Scientist: The target is a ricin-type beta-trefoil lectin protein, or possibly one domain of it: MKFTLIPASFLMLALSSLASADEVEITLKHNLDGYLSGYCLDIKGGGPDVDPANGLQSHTCYSYRGDLGTDQIFETDKFADNQLYMPEFDVCATLTGIESGATLSLAACDGSAEQSIQFSETGTLSPTADTSLCLTAGLATDQGRGGTSEHQIKSLTLLACSDDRAIFQQWRTRTQAD

The starting design is a 72-residue minibinder: RDFKGPLGYTLEELFQILHGQLRDHVRRVIARRFPGASELKQSIMLSEYFAEASKELYRELREVYDEAARRR

The predicted pose of the binder on its target:
């Protein structure tokens, strides 16, 4: 007769099945003129009073530093649902239209076509309804706070995807350093 | 590191100042030398040139700051 073991094998399951949601910056692969930090998708405004209705811009990355770092944080487990979800504000990136020249707002996640944005393997961010359009950092560079900050800002609009614009249209994720 | 050099700036503070001045200068040079190039082409030139120039600027400033910190 063999003794029977072992409640230990029945206990191993509980914690190993926890989902791990990664929080990331979404940053341009090319730093452009923002060498030290590059450019991130960023909620316009700052501080605890930031209004998601202001929408998104391209802003030099905070790299998880300071009180404003959450203005640039997205949750990676929503990418499979084609959602660019910002957990701090409980909002999804929302296109103002599915057309060239559209900008990016923020709204409660509602599963609309305007919130359905594919993050491709090549790093493009495109409406699933029209993958010929790419989220594009603007050519002009502004200084933050009307020129009183060393942080740099570029606009963020849909434009036709093109090889000529690749350095303005190819994004990657970056987790917290350190 | 928060070490301030002889001018009273950290490395990051000084680099940000000089980086902005370098960017503005290079943009003006490109516009003067290549006035027929589209705004897109000028921005690509700026981005490609500036990536190299800013790397060199940062590296040189870091060497200066590292030497200053050693001398105390």
């Amino acid at each position: 007769m063999k003794f029977t073991l072992i409640p230990a094998s029945f206990l191993m399951l509980a914690l190993s099945s926890l989902a791990s949601a990664d929080e990331v910056e979404i940053t341009l692969k090319h730093n452009l003129d923002g060498y030290l930090s590059g450019y991130c998708l960023d909620i316009k405004g700052g501080g605890p009073d930031v209004d998601p209705a202001n929408g998104l811009q391209s802003h030099t990355c905070y790299s998880y530093r300071g009180d404003l770092g959450t203005d640039q944080i997205f949750e990676t487990d929503k990418f499979a649902d084609n959602q660019l979800y910002m957990p701090e504000f409980d909002v999804c990136a929302t296109l103002t239209g599915i057309e060239s020249g559209a900008t990016l707002s923020l709204a409660a996640c509602d599963g609309s076509a305007e919130q359905s944005i594919q993050f491709s393997e090549t790093g493009t961010l495109s409406p699933t309804a029209d993958t010929s359009l790419c989220l594009t950092a603007g050519l002009a560079t502004d200084q933050g706070r009307g020129g009183t900050s060393e942080h740099q800002i570029k606009s963020l609009t849909l434009l036709a995807c093109s090889d000529d614009r690749a350095i303005f249209q190819q994004w990657r994720t970056r987790t917290q350093a350190d | 590191r928060d070490f301030k050099g002889p001018l009273g700036y950290t490395l990051e503070e000084l680099f940000q100042i000089l980086h902005g001045q370098l960017r503005d200068h290079v943009r003006r040079v490109i516009a003067r030398r290549f006035p027929g190039a589209s705004e897109l082409k000028q921005s690509i030139m700026l981005s490609e040139y500036f990536a190299e120039a800013s790397k060199e600027l940062y590296r040189e400033l870091r060497e200066v700051y590292d030497e200053a910190a050693r001398r105390r």

Where do they meet?

Colleague: Mostly on target loops, including Leu32 to Leu36, Leu139, Glu150, Asp164 and Arg165, with Gln152 on a strand and Phe168 in a helix. The binder uses its first and second helices. All structures here are computed, and each mutation's effect is inferred from how the predicted interface scores, with nothing measured. Each design is compared with the template, the best design so far.

Scientist: What does L40Y do, on the binder's second helix?

Colleague: It scores far below the template. Leu40 nestles against target Leu139, Asp164, Arg165 and Phe168, whereas tyrosine gives no reliable pose. Its ring may be too bulky for that space.

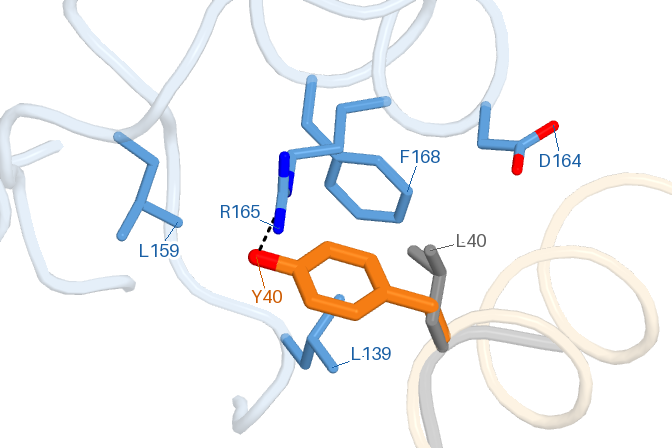
L40Y is shown near target Leu139, Asp164, Arg165 and Phe168, with the old side chain gray, the new one orange and target residues blue. Here and below, any dashes link polar atoms that lie close in one sampled model; the discussion ignores those that don't recur across predictions.

Scientist: And a small side chain there, L40A?

Colleague: Predicted binding is greatly reduced, and the binder's placement is again uncertain. Alanine's methyl group probably cannot cover the surface that leucine buries.

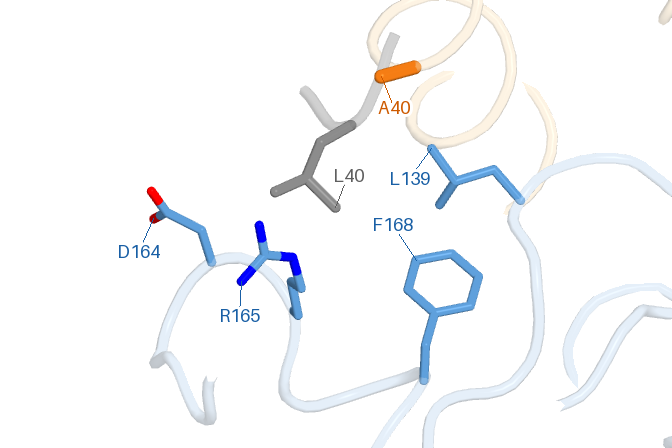
L40A is shown with target Leu139, Asp164, Arg165 and Phe168.

Scientist: How about I44L, a turn along the same helix?

Colleague: That is a much poorer predicted binder. Ile44 rests against target Phe168, and with leucine no dependable arrangement emerges. The two are equally large and similarly hydrophobic, so the position of the branch may matter.

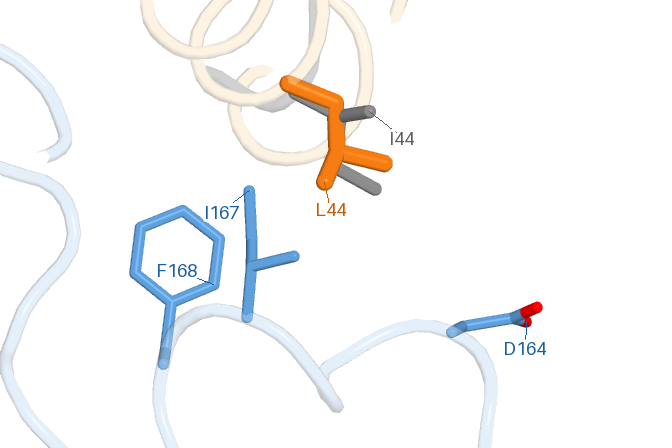
I44L is shown with target Asp164, Ile167 and Phe168.

Scientist: What happens with R23F, on the first helix?

Colleague: Predicted binding is essentially unchanged, so the template stays. Arg23 lies against target Asp33 and hydrogen-bonds to Gln152. Phenylalanine loses that bond but keeps the Asp33 contact and adds Thr141, which may compensate.

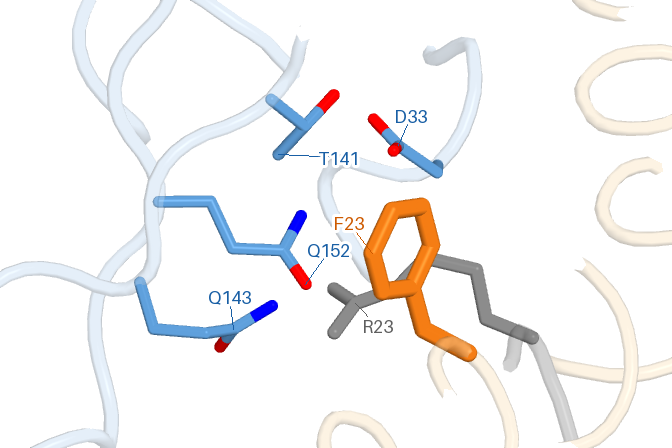
R23F is shown with target Asp33, Thr141, Gln143 and Gln152.

Scientist: What about L40F?

Colleague: Predicted binding is far weaker, with no trustworthy pose to replace leucine's fit by target Leu139 and Phe168. Phenylalanine lacks tyrosine's hydroxyl, so the ring itself seems to be a problem.

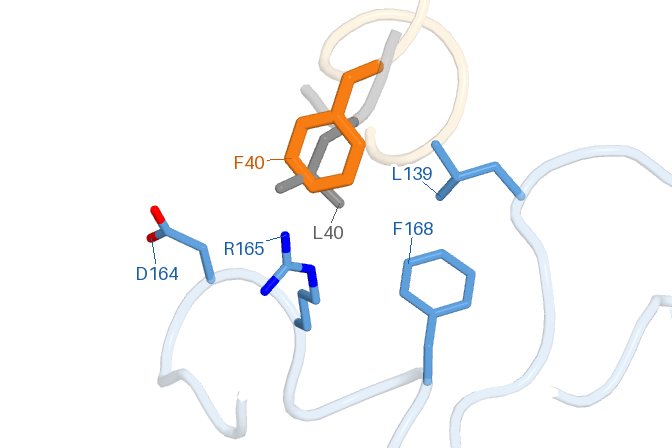
L40F is shown with target Leu139, Asp164, Arg165 and Phe168.

Scientist: How does R23T fare?

Colleague: It scores below the template. Arginine's contacts with target Asp33 and Gln152 disappear, and threonine makes no lasting ones. Since phenylalanine is tolerated, reach appears to count for more than charge here.

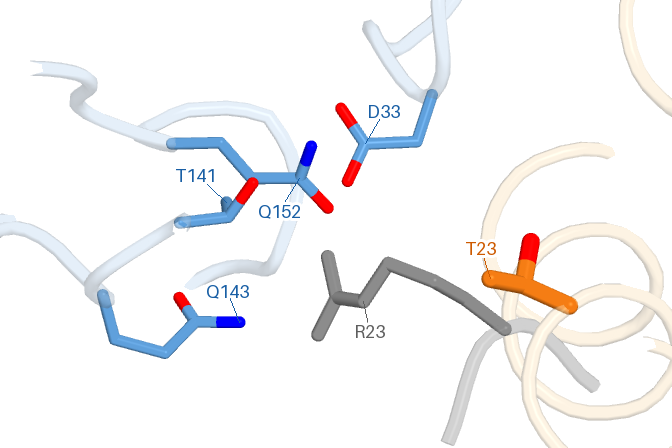
R23T is shown with target Asp33, Thr141, Gln143 and Gln152.

Scientist: And L40V?

Colleague: Predicted binding is reduced. The shorter valine keeps target Leu139 but loses Asp164, Arg165 and Phe168, which probably explains the drop. Elsewhere, binder Arg23 gains a salt bridge to target Asp33, but that does not make up the difference.

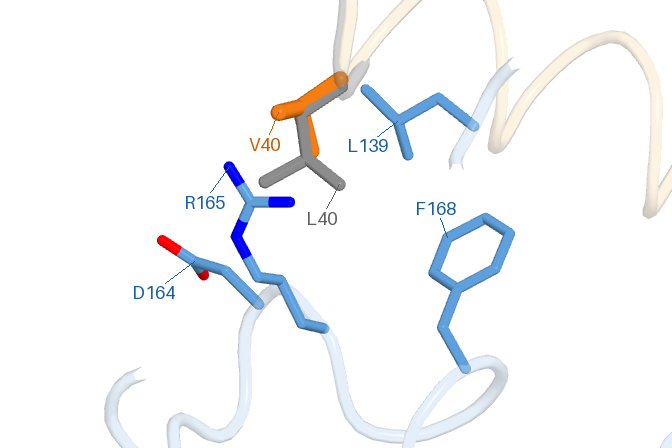
L40V is shown with target Leu139, Asp164, Arg165 and Phe168.

Scientist: What comes of I44F?

Colleague: The design falls far below the template. One might imagine the new ring stacking on target Phe168, where isoleucine sits, but no convincing pose appears. Taken with the leucine result, this suggests a spot that is particular about shape.

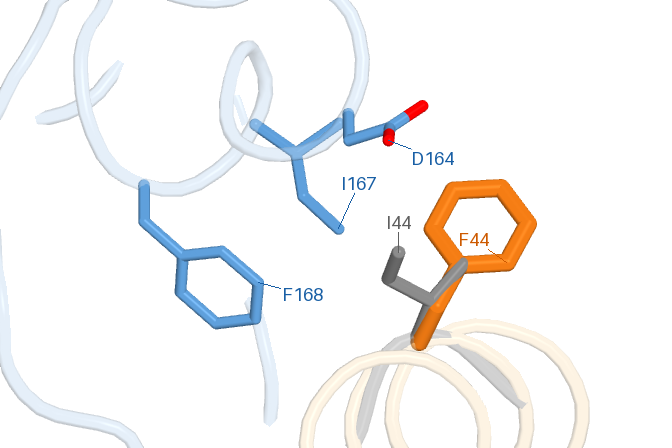
I44F is shown with target Asp164, Ile167 and Phe168.

Scientist: What about F50R, farther along the second helix?

Colleague: It is a far poorer predicted binder. Phe50 lies against target Asp33, and although arginine could in principle pair with that acid, the complex no longer has a well-defined arrangement. The position may need nonpolar packing more than an opposite charge.

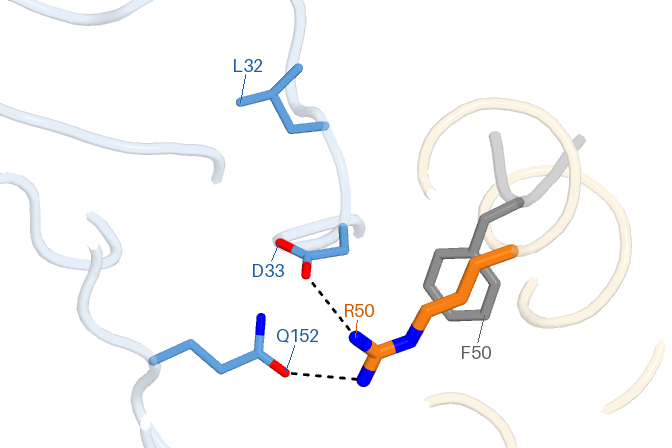
F50R is shown with target Leu32, Asp33 and Gln152.

Scientist: And F15V, on the first helix?

Colleague: Predicted binding is weaker. Phe15 touches both Tyr35 and Leu36 of the target, while valine reaches only Leu36. Losing the contact between the aromatic side chains is the likely cost.

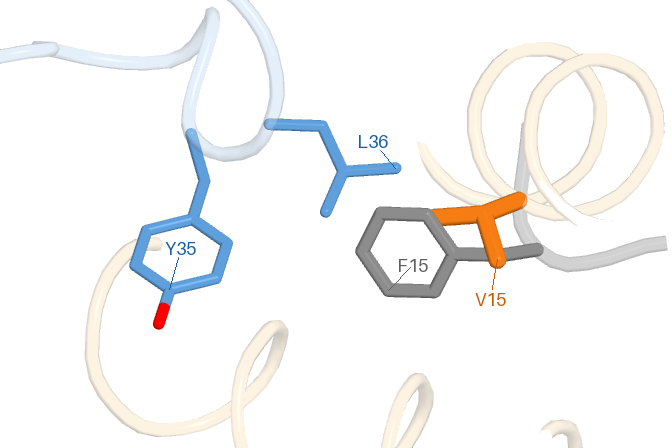
F15V is shown with target Tyr35 and Leu36.

Scientist: How does E39L do, on the second helix?

Colleague: It scores well below the template, a large drop. Glu39 leans on target Leu139, so leucine looks like a reasonable partner, yet the predicted placement becomes unreliable. The contacts don't explain why.

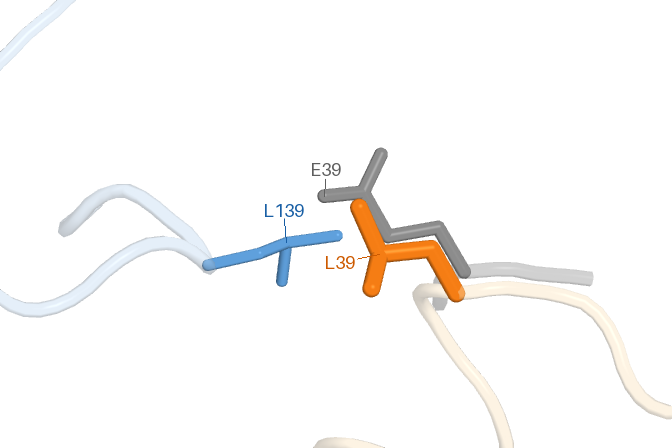
E39L is shown with target Leu139.

Scientist: What does Q16R do, on the first helix?

Colleague: Predicted binding is improved, and this design becomes the template. Gln16 touches target Glu150, and arginine keeps that contact while also reaching Tyr35. Binder His19 now settles against Tyr35 too, so fuller packing around that ring may be the reason. A positive charge could also suit Glu150, though no salt bridge appears.

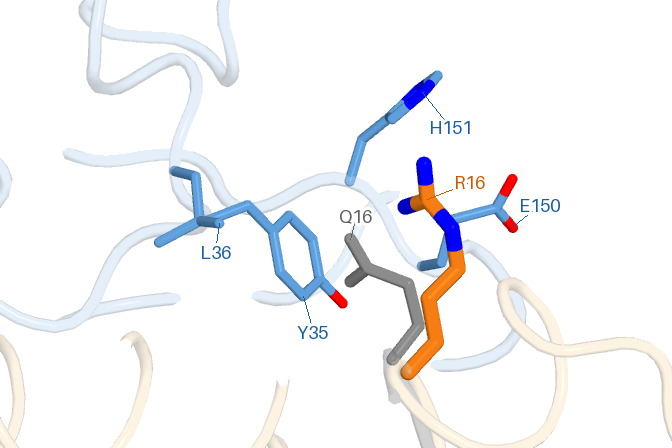
Q16R is shown with target Tyr35, Leu36, Glu150 and His151.

Scientist: With Arg16 in place, what about nearby H19K?

Colleague: Predicted binding is much weaker. In this template, His19 hydrogen-bonds to the backbone of target Gly34 and lies against Tyr35. Lysine instead bonds to the Tyr35 backbone and to Gln152, while binder Arg23 gains a salt bridge to target Asp33. Those polar links apparently cannot replace the fit of histidine's compact ring.

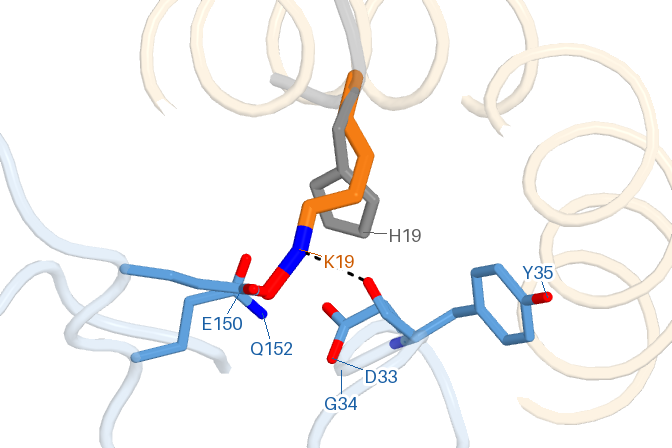
H19K is shown with target Asp33, Gly34, Tyr35, Glu150 and Gln152.

Scientist: And L46D, on the second helix?

Colleague: That scores far below the template. Leu46 now touches target Asp33, whereas aspartate holds no stable contact, though binder Arg23 gains a hydrogen bond to target Gln152. Lost packing and repulsion between the two acids are plausible causes.

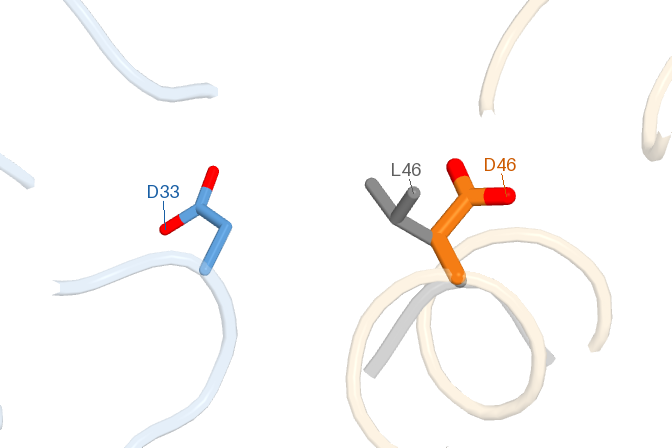
L46D is shown with target Asp33.

Scientist: How does L40I fare?

Colleague: Predicted binding is sharply reduced. In this template, Leu40 meets target Leu139, Arg165 and Phe168, and isoleucine keeps only the first two. Like valine, it branches close to the backbone and misses Phe168, which suggests that leucine's shape matters. The contacts don't explain why its drop is larger than valine's, and the templates differ.

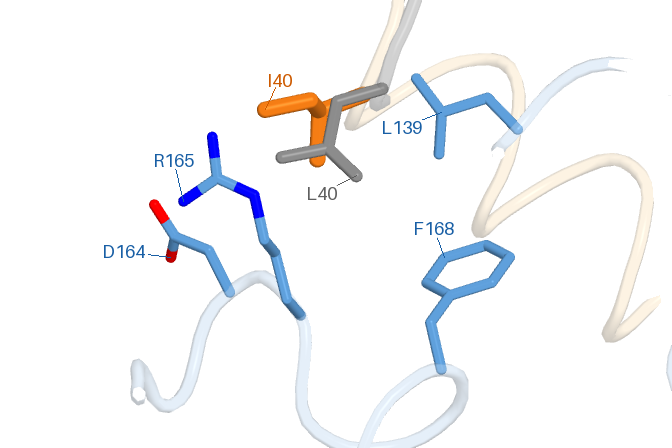
L40I is shown with target Leu139, Asp164, Arg165 and Phe168.

Scientist: What happens with F50M?

Colleague: It is a better predicted binder and becomes the template. Methionine rests against target Asp33 just as phenylalanine does, so the contacts alone don't account for the gain. Its flexible, nonpolar chain may fit the loop more easily than a rigid ring, without bringing arginine's charge.

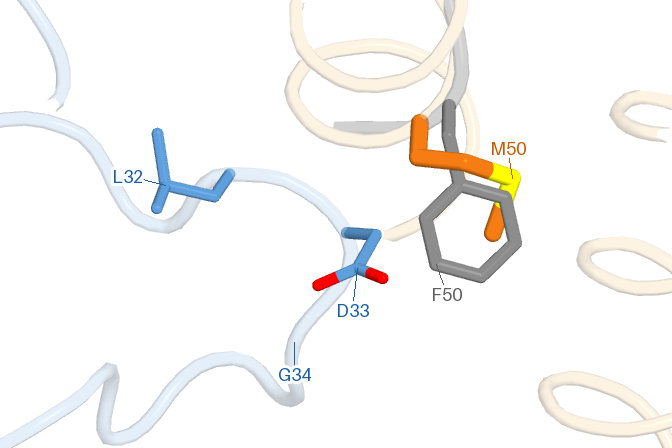
F50M is shown with target Leu32, Asp33 and Gly34.

Scientist: Which design is best overall?

Colleague: The one carrying Q16R and F50M, which scores far above the starting design and has a confidently predicted interface. Its sequence is: RDFKGPLGYTLEELFRILHGQLRDHVRRVIARRFPGASELKQSIMLSEYMAEASKELYRELREVYDEAARRR

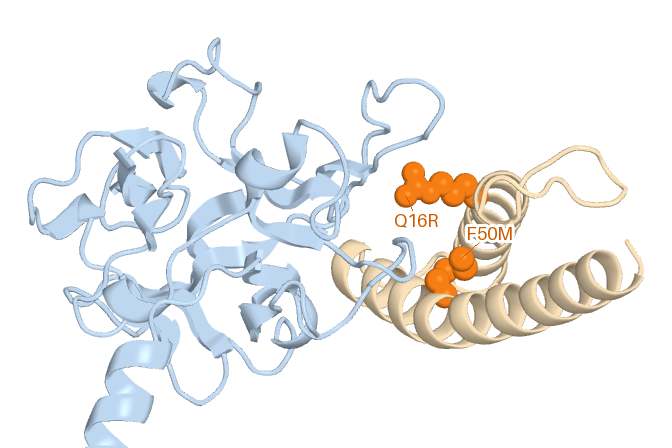
The whole final complex is shown with the target pale blue, the binder pale orange and the side chains changed by Q16R and F50M as orange spheres.

Scientist: So what does this target want from a binder?

Colleague: The predictions favor close fit in two areas. Around target Leu139 and Phe168, they favor binder Leu40 and Ile44, where even isomers reduce predicted binding, and glutamate over leucine at binder position 39.

Along the target loop from Leu32 to Leu36, they favor binder Phe15, Arg16 and His19 gathered around Tyr35, with His19 also bonding to the Gly34 backbone. In the final model, Arg16 keeps its Tyr35 contact but no longer touches Glu150. Target Asp33 is best met by nonpolar Leu46 and Met50, plus a side chain with reach at binder position 23. Arginine forms a salt bridge there in the final model, though phenylalanine scores about the same on the starting design. Binder Ser43, Ser47 and Tyr58 also touch the target but are untested.

On the binder, the predictions argue against rings at 40 or 44, shorter side chains at 15, 23 or 40, lysine at 19, aspartate at 46 and arginine at 50. An added hydrogen bond or salt bridge is no guarantee of stronger predicted binding when packing is lost.